Q: The target is the putative sulfur carrier protein AF_0554: MITMSRRAESRQIEANEVLDIRGEVCPFTFIETKLKLEEMKSGEILRVIIDHEPAVRDVPRSVEQEGHEVLSVEKVGEKEWSILIKKK

The starting binder is a nanobody: QGQLVESGGGLVQPGGSLRLSCADAGDSFGLSRMAWYRQAPGKERELVARIASGGGTRYADFVKGRFTISRDNAKSTLYLQMNSLKPEDTAMYYCARRELGSSEYAYWGQGTRVTVSA

Predicted structure:
């Protein structure tokens, strides 16, 4: 069950890795995220920074379909979002 | 060599234009993220412009619409069109490439010098 406490926790969570892919569009937003997650260890947390609005929905959906856990999706600027993902 | 090679630098008067080129022989050029950086004497290297795999671009604030980053995948070449050049644009200009999924630019050229003076 994903709740409001999960979103509040994401603002306090220190990510193991940060991937800044602002300027990318789909499908490269997902491709980049997938490739980064593949080099990470199970349980590690990745913060992905995007500025392509369709990816805000598509990246979380796609990584969850591959078995990872999306901890938060938050708008952090006028045209910027931060996605926290826990590697399966 | 199989490394990035910049060209097109030179001496130009203020208000002038230059077009920098960067040849990249990598097989995944169109999927790679590319950027132009510059380093003026006594200063740290700074981002000028970057282009994403999907073609999205970002520019440093000091560019203010004067420069345009682009690429030609058929020629495996990255470009920086520089217009309305100012003396403060004087620097060594480098192209850089990072692979998909990487957080760091791992591949760099030797640079091409741009001098803007009367």
């Amino acid at each position: 069950m994903i709740t409001m406490s999960r979103r509040a926790e994401s603002r306090q969570i220190e990510a193991n890795e940060v991937l800044d892919i602002r300027g990318e569009v789909c499908p490269f937003t997902f491709i980049e995220t997938k490739l980064k997650l593949e080099e990470m260890k199970s349980g590690e947390i990745l913060r992905v920074i995007i500025d392509h609005e369709p990816a805000v929905r598509d990246v979380p959906r796609s990584v969850e379909q591959e078995g990872h856990e999306v901890l938060s999706v938050e708008k952090v600027g006028e045209k910027e979002w931060s996605i926290l993902i826990k590697k399966k | 060599q199989g490394q990035l090679v910049e060209s097109g630098g030179g001496l130009v008067q203020p208000g002038g234009s230059l077009r920098l080129s960067c040849a990249d022989a990598g097989d995944s050029f169109g999927l790679s993220r590319m950027a132009w950086y510059r380093q003026a004497p006594g200063k740290e290297r700074e981002l000028v412009a970057r282009i994403a795999s999907g073609g999205g671009t970002r520019y440093a604030d000091f560019v203010k619409g004067r420069f345009t980053i682009s690429r030609d995948n058929a020629k495996s070449t990255l470009y920086l069109q520089m217009n309305s050049l100012k003396p403060e644009d004087t620097a060594m200009y480098y192209c850089a490439r990072r692979e998909l999924g990487s957080s760091e630019y791992a591949y760099w050229g030797q640079g091409t010098r741009v001098t803007v003076s009367a």

How does it sit on the target?

A: The structures and binding effects here are computed, not measured, and may be mistaken. Numbering is sequential along each chain.

CDR2 lies along a target loop, with binder A52, S53 and G54 gathered around target E24. Binder R50 forms a salt bridge with target D20, though both it and binder R58 sit near the like-charged target R22. In CDR1, R33 pairs with target E24 and E32. CDR3 meets the target's helix at E32 and a strand at V18.

Q: What do R33->H and S102->R do as a first step?

A: They give a predicted gain, and this becomes the parent sequence, the one further edits build on. H33 trades arginine's salt bridges for a hydrogen bond to target E32. Where S102 only grazed the surface, R102 reaches target E39 in a salt bridge, which may outweigh that trade, though the edits are not separated.

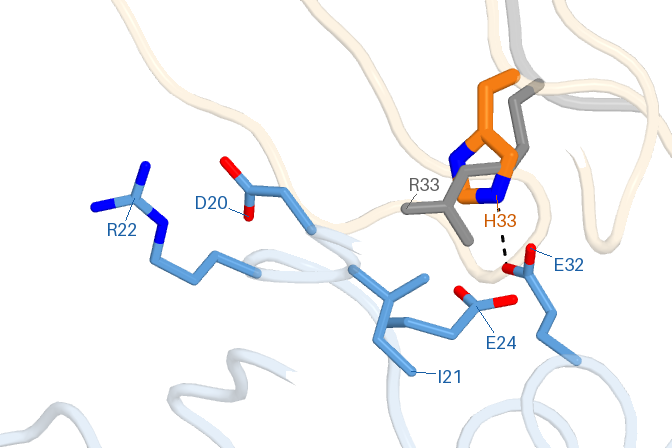
R33->H is shown near target E24 and E32, with the old side chain gray, the new one orange and target residues blue. Dashes in these pictures mark polar contacts in a single prediction; a bond that most other predictions lack is treated as absent in the text.

Q: How about S53->M with R58->Q?

A: The predicted effect is about neutral, so the parent sequence stays. M53 gives up serine's side-chain hydrogen bond to target E24 but rests against target E24 and F28. Q58 replaces the like-charge contact at target R22 with a hydrogen bond, while losing salt bridges to target D51 and E80. These exchanges may cancel.

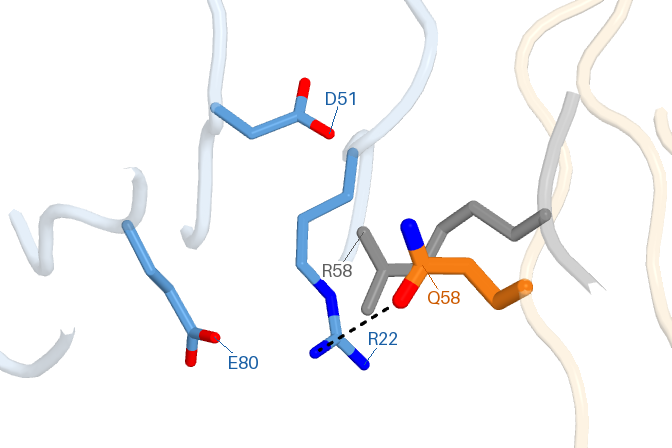
R58->Q is shown with target R22, D51 and E80.

Q: And S53->F with S103->A?

A: That ranks far worse, and the binder cannot be placed reliably. Both edits remove a hydroxyl: S53 hydrogen-bonds to target E24, and S103 to target K36 and the V18 backbone. Losing these bonds or adding a bulky ring could be responsible.

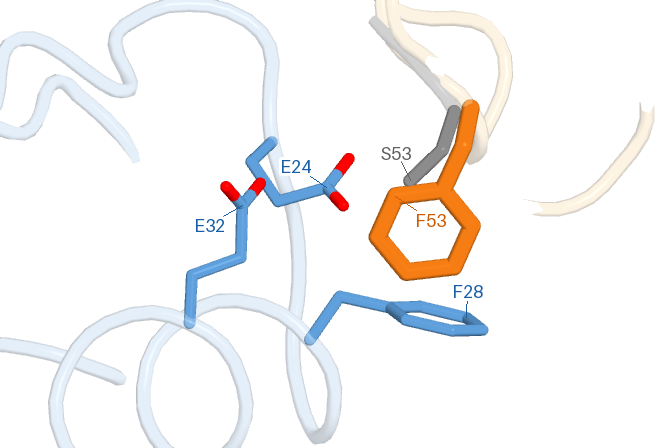
S53->F is laid onto the earlier design's pose beside target E24, F28 and E32.

Q: What comes of R50->D and S53->I?

A: A predicted loss. D50 has no lasting target contact, and binder R58 takes over the salt bridge to target D20, leaving target D51 and E80. I53 meets target F28 and bonds to target E24 through its backbone instead of a hydroxyl. The rearranged charges may cost more than the packing returns.

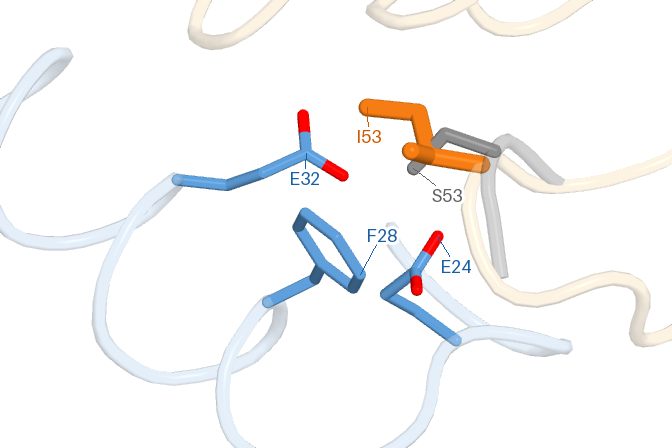
S53->I appears with target E24, F28 and E32.

Q: Suppose the step is H33->E with A52->H?

A: The predicted effect is strongly negative, with no dependable binding arrangement. H33 hydrogen-bonds to target E32, which a glutamate would probably repel. The small A52 fits against target G23 and E24, where a histidine ring may lack room.

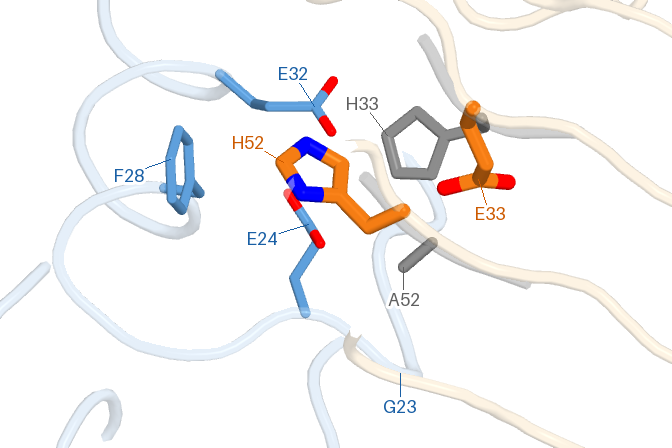
A52->H and H33->E are shown among target G23, E24, F28 and E32.

Q: How do H33->K and G56->L fare?

A: They rank worse. K33 swaps histidine's hydrogen bond for salt bridges to target E24 and E32. However, L56 loses glycine's backbone hydrogen bond to target G23, and binder R50 loses its pairing with target D20. Glycine may allow a close backbone approach that leucine hinders.

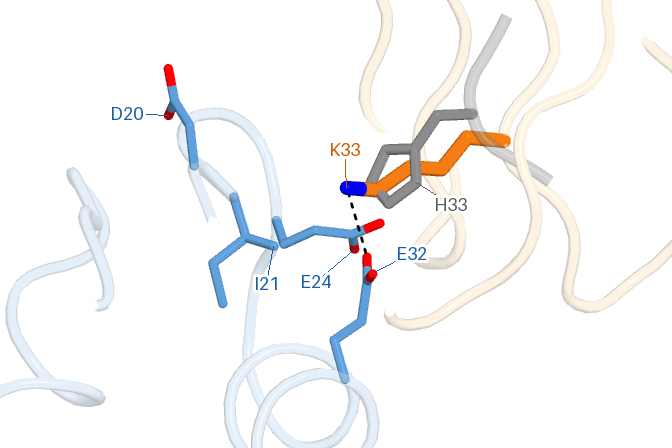
H33->K is drawn with target D20, I21, E24 and E32.

Q: What about S32->T together with H33->R?

A: The predicted effect is negative, and the binder's placement becomes uncertain. Binder S32 has no persistent target contact, while H33 bonds to target E32. Since arginine fits position 33 in the starting design, the contacts do not explain this result.

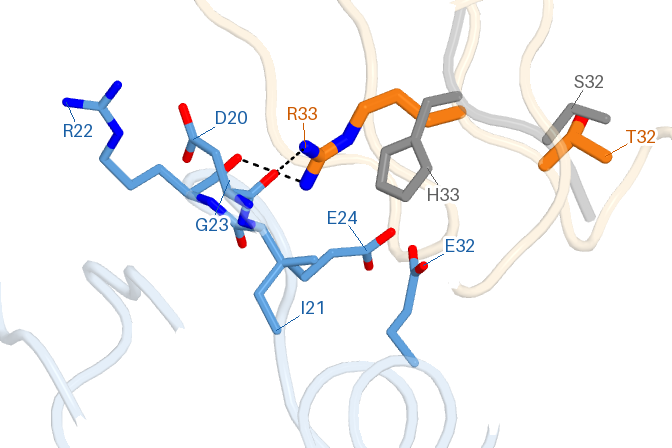
H33->R and S32->T are shown near target R22, E24 and E32.

Q: Where do A52->I and G54->N lead?

A: To a large predicted loss, without a trustworthy pose. In the parent sequence, A52 nestles against the target loop and the backbone of G54 bonds to target E24. A branched isoleucine could push CDR2 away, although asparagine may contribute too.

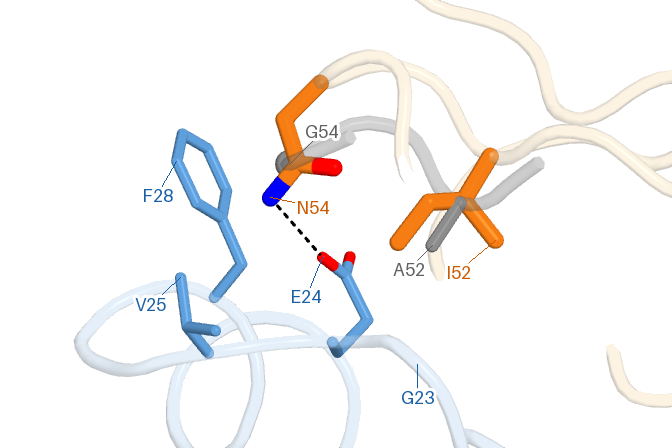
A52->I and G54->N appear beside target G23, E24, V25 and F28.

Q: And R50->Y paired with S103->L?

A: The pair ranks far worse, and its contacts cannot be read reliably. Tyrosine cannot keep R50's salt bridge to target D20, and leucine's side chain cannot reproduce S103's hydrogen bonds to target V18 and K36. A greasy group probably suits that polar spot poorly.

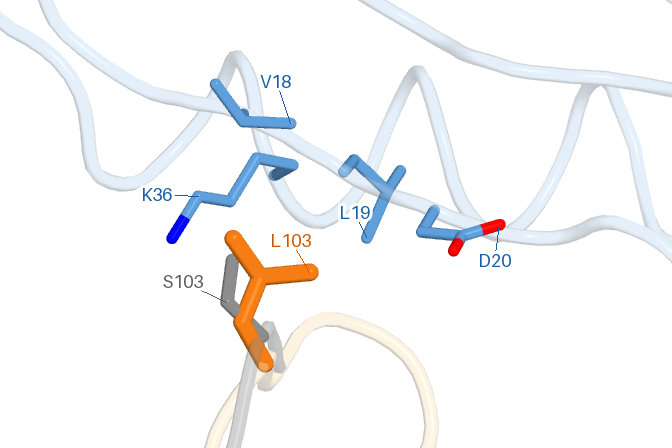
S103->L is overlaid on the earlier design's pose near target V18 and K36.

Q: What happens with G54->R and G56->Q?

A: There is a large predicted loss, and no clear docking emerges. Both glycines grip the loop through their backbones, G54 at target E24 and G56 at target G23. Adding two long polar side chains at once may disrupt that close fit.

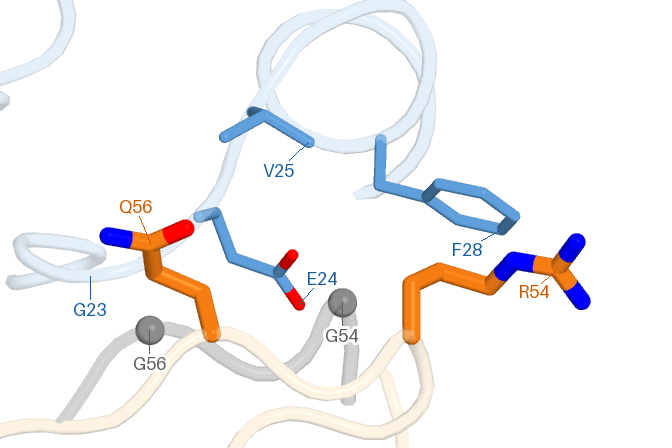
G56->Q and G54->R are drawn with target G23, E24, V25 and F28.

Q: How does H33->K do alongside R58->T?

A: It ranks worse. K33 makes a salt bridge to target E32 in place of a hydrogen bond, but the short T58 only brushes target G23, losing arginine's contacts with target R22, D51 and E80. Binder G56 also loses its backbone bond. The new ion pair apparently does not cover those costs.

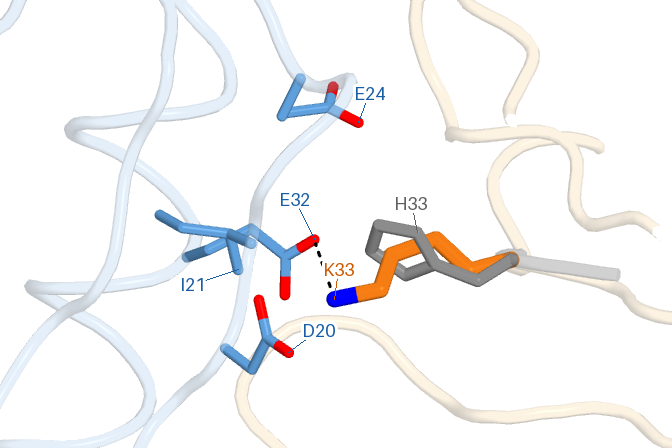
H33->K is shown beside target D20, I21, E24 and E32.

Q: What if the edits are R50->K and R58->K?

A: The predicted effect is negative. K50 remains near the positive target R22 but loses the salt bridge to target D20. K58 keeps target D51 and lets go of target E80 and R22. Charge is unchanged, so the reach and broad hydrogen-bonding tip of arginine may matter in this arrangement.

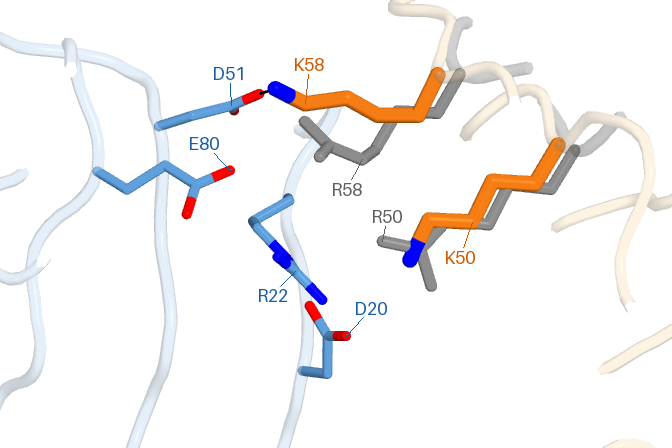
R58->K and R50->K appear with target D20, R22, D51 and E80.

Q: And a step with L31->I and R58->Y?

A: That is a predicted loss. L31's faint contact with target F28 disappears with isoleucine, and tyrosine keeps none of R58's contacts with target R22, D51 or E80. The likely trouble is that neither new residue finds a steady partner.

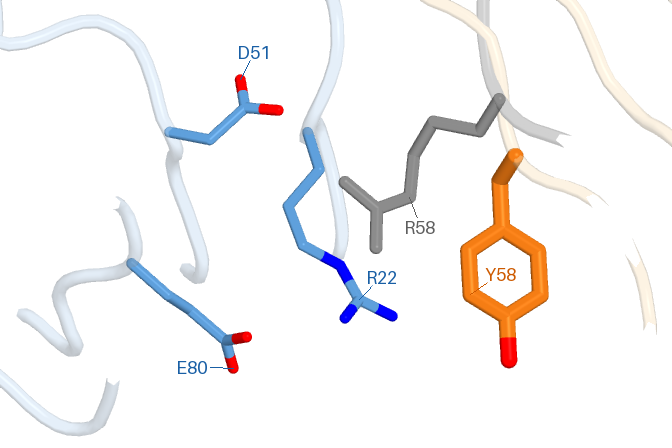
R58->Y is drawn near target R22, D51 and E80.

Q: What do R98->H and R102->K bring?

A: A large predicted loss, leaving the binding mode unresolved. R98 hydrogen-bonds to the backbone of target D20, and R102 pairs with target E39. Shorter side chains may fail to span these gaps, but the effect cannot be assigned to either edit.

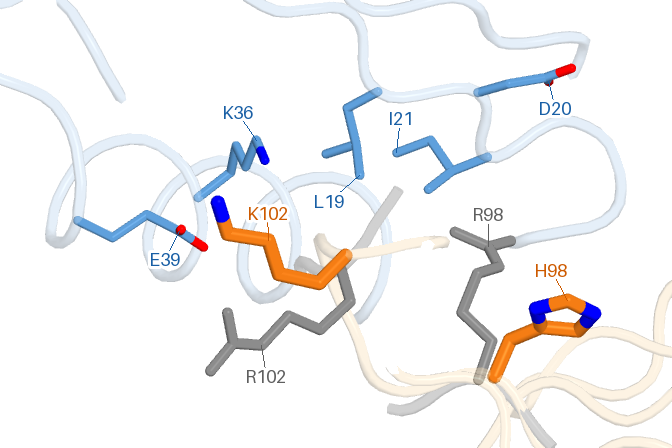
R98->H and R102->K are laid onto the earlier design's pose with target D20, K36 and E39.

Q: How about R50->D with G54->M?

A: The predicted effect is strongly positive, and both edits enter the parent sequence. G54 offered a backbone bond to target E24, whereas M54 lies against target V25 and F28, a hydrophobic patch suited to its flexible, nonpolar side chain. D50 gives up the salt bridge to target D20 but removes a positive charge near target R22. Because R50->D also appears in a losing pair, methionine is the more tempting explanation, though no variant isolates it.

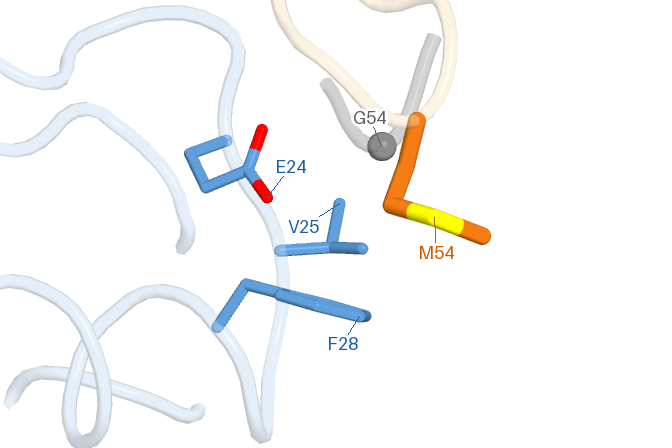
G54->M is shown with target E24, V25 and F28.

Q: From there, what about A52->T and S103->K?

A: They rank far worse, with no reliable placement. Threonine adds a branch where A52 fits closely against target G23 and E24. Lysine replaces the S103 hydroxyl that bonds to target V18 and K36, and would bring a like charge toward the latter. Crowding and repulsion are both plausible.

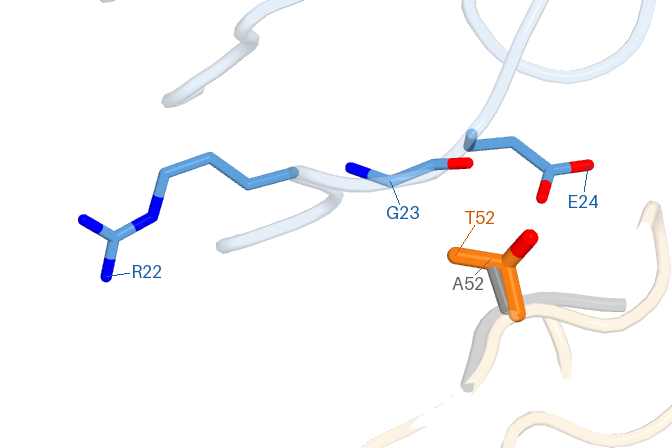
A52->T is overlaid on the earlier design's pose beside target R22, G23 and E24.

Q: What follows from E99->R and L100->N?

A: A strongly negative predicted effect, and an uncertain complex. E99 only skims target E32, but L100 leans on the target helix at F28 and E32. Polar asparagine would probably cover that surface poorly, and the neighbouring charge reversal could also disturb CDR3.

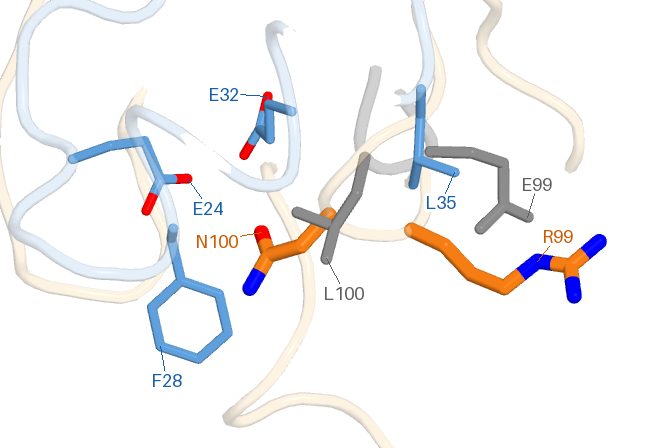
L100->N and E99->R appear among target E24, F28, E32 and L35.

Q: And H33->R combined with S53->I?

A: This ranks better and becomes the parent sequence. R33 leaves histidine's contacts with target E24 and E32 to hydrogen-bond with the backbone of target R22. I53 loses the serine hydroxyl, keeps the backbone bond to target E24 and presses against target E24 and F28. Binder L31 now meets that same ring, and binder L100 extends to target I31 and L35. Broader hydrophobic contact may explain the gain. Each edit appears earlier in a losing pair, so its value seems to depend on its neighbours.

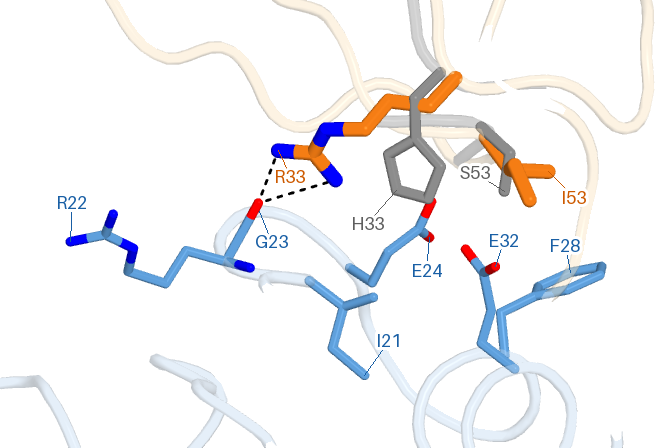
H33->R and S53->I are shown with target R22, E24, F28 and E32.

Q: What is the effect of R58->E with R98->H?

A: A large predicted loss, with the binder's position in doubt. Glutamate might be expected to suit target R22 better than R58 does, but the acidic target D20 is also nearby. Histidine may lose R98's bond to that aspartate's backbone. Both pairs containing R98->H fare badly, which casts suspicion on it without proof.

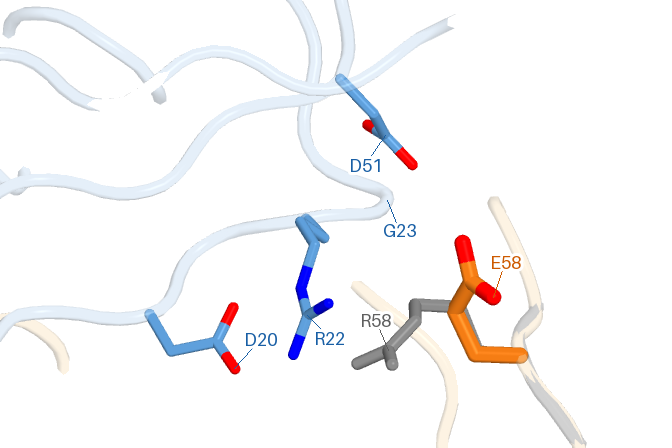
R58->E is laid onto the earlier design's pose near target D20, R22, G23 and D51.

Q: Which design comes out best overall?

A: The one carrying R50->D, S53->I, G54->M and S102->R, with position 33 back at arginine. It ranks far better than the start, and its interface is predicted with confidence.

Its sequence is: QGQLVESGGGLVQPGGSLRLSCADAGDSFGLSRMAWYRQAPGKERELVADIAIMGGTRYADFVKGRFTISRDNAKSTLYLQMNSLKPEDTAMYYCARRELGRSEYAYWGQGTRVTVSA

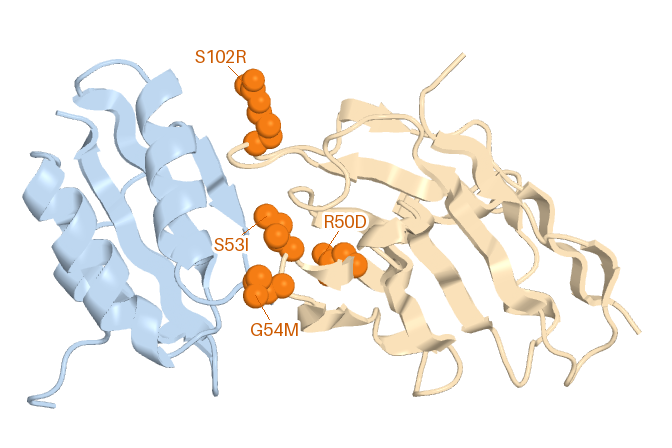
The whole final complex is shown with the target pale blue, the binder pale orange and side chains that differ from the start as orange spheres.

Q: So what does this target want from a binder?

A: The predictions favor hydrophobic cover around target F28, supplied by binder L31, I53, M54 and L100 and extending to target V25, I31 and L35. Around it they favor polar anchors: binder R33 and R98 reaching the backbones of target R22 and D20, binder R102 pairing with target E39, and the small hydroxyl of binder S103 linking target V18 and K36. The backbones of binder I53 and G101 hold target E24 and E32. Binder R58 stays against target R22, while a salt bridge from position 50 appears dispensable.

Since the edits come in pairs, the cautions are inferences. On the binder, the predictions favor keeping A52 small and G56 as glycine, and avoiding an acid at 33, polar replacements at 54 or 100, shorter substitutes for R98 and R102, and the loss of serine at 103.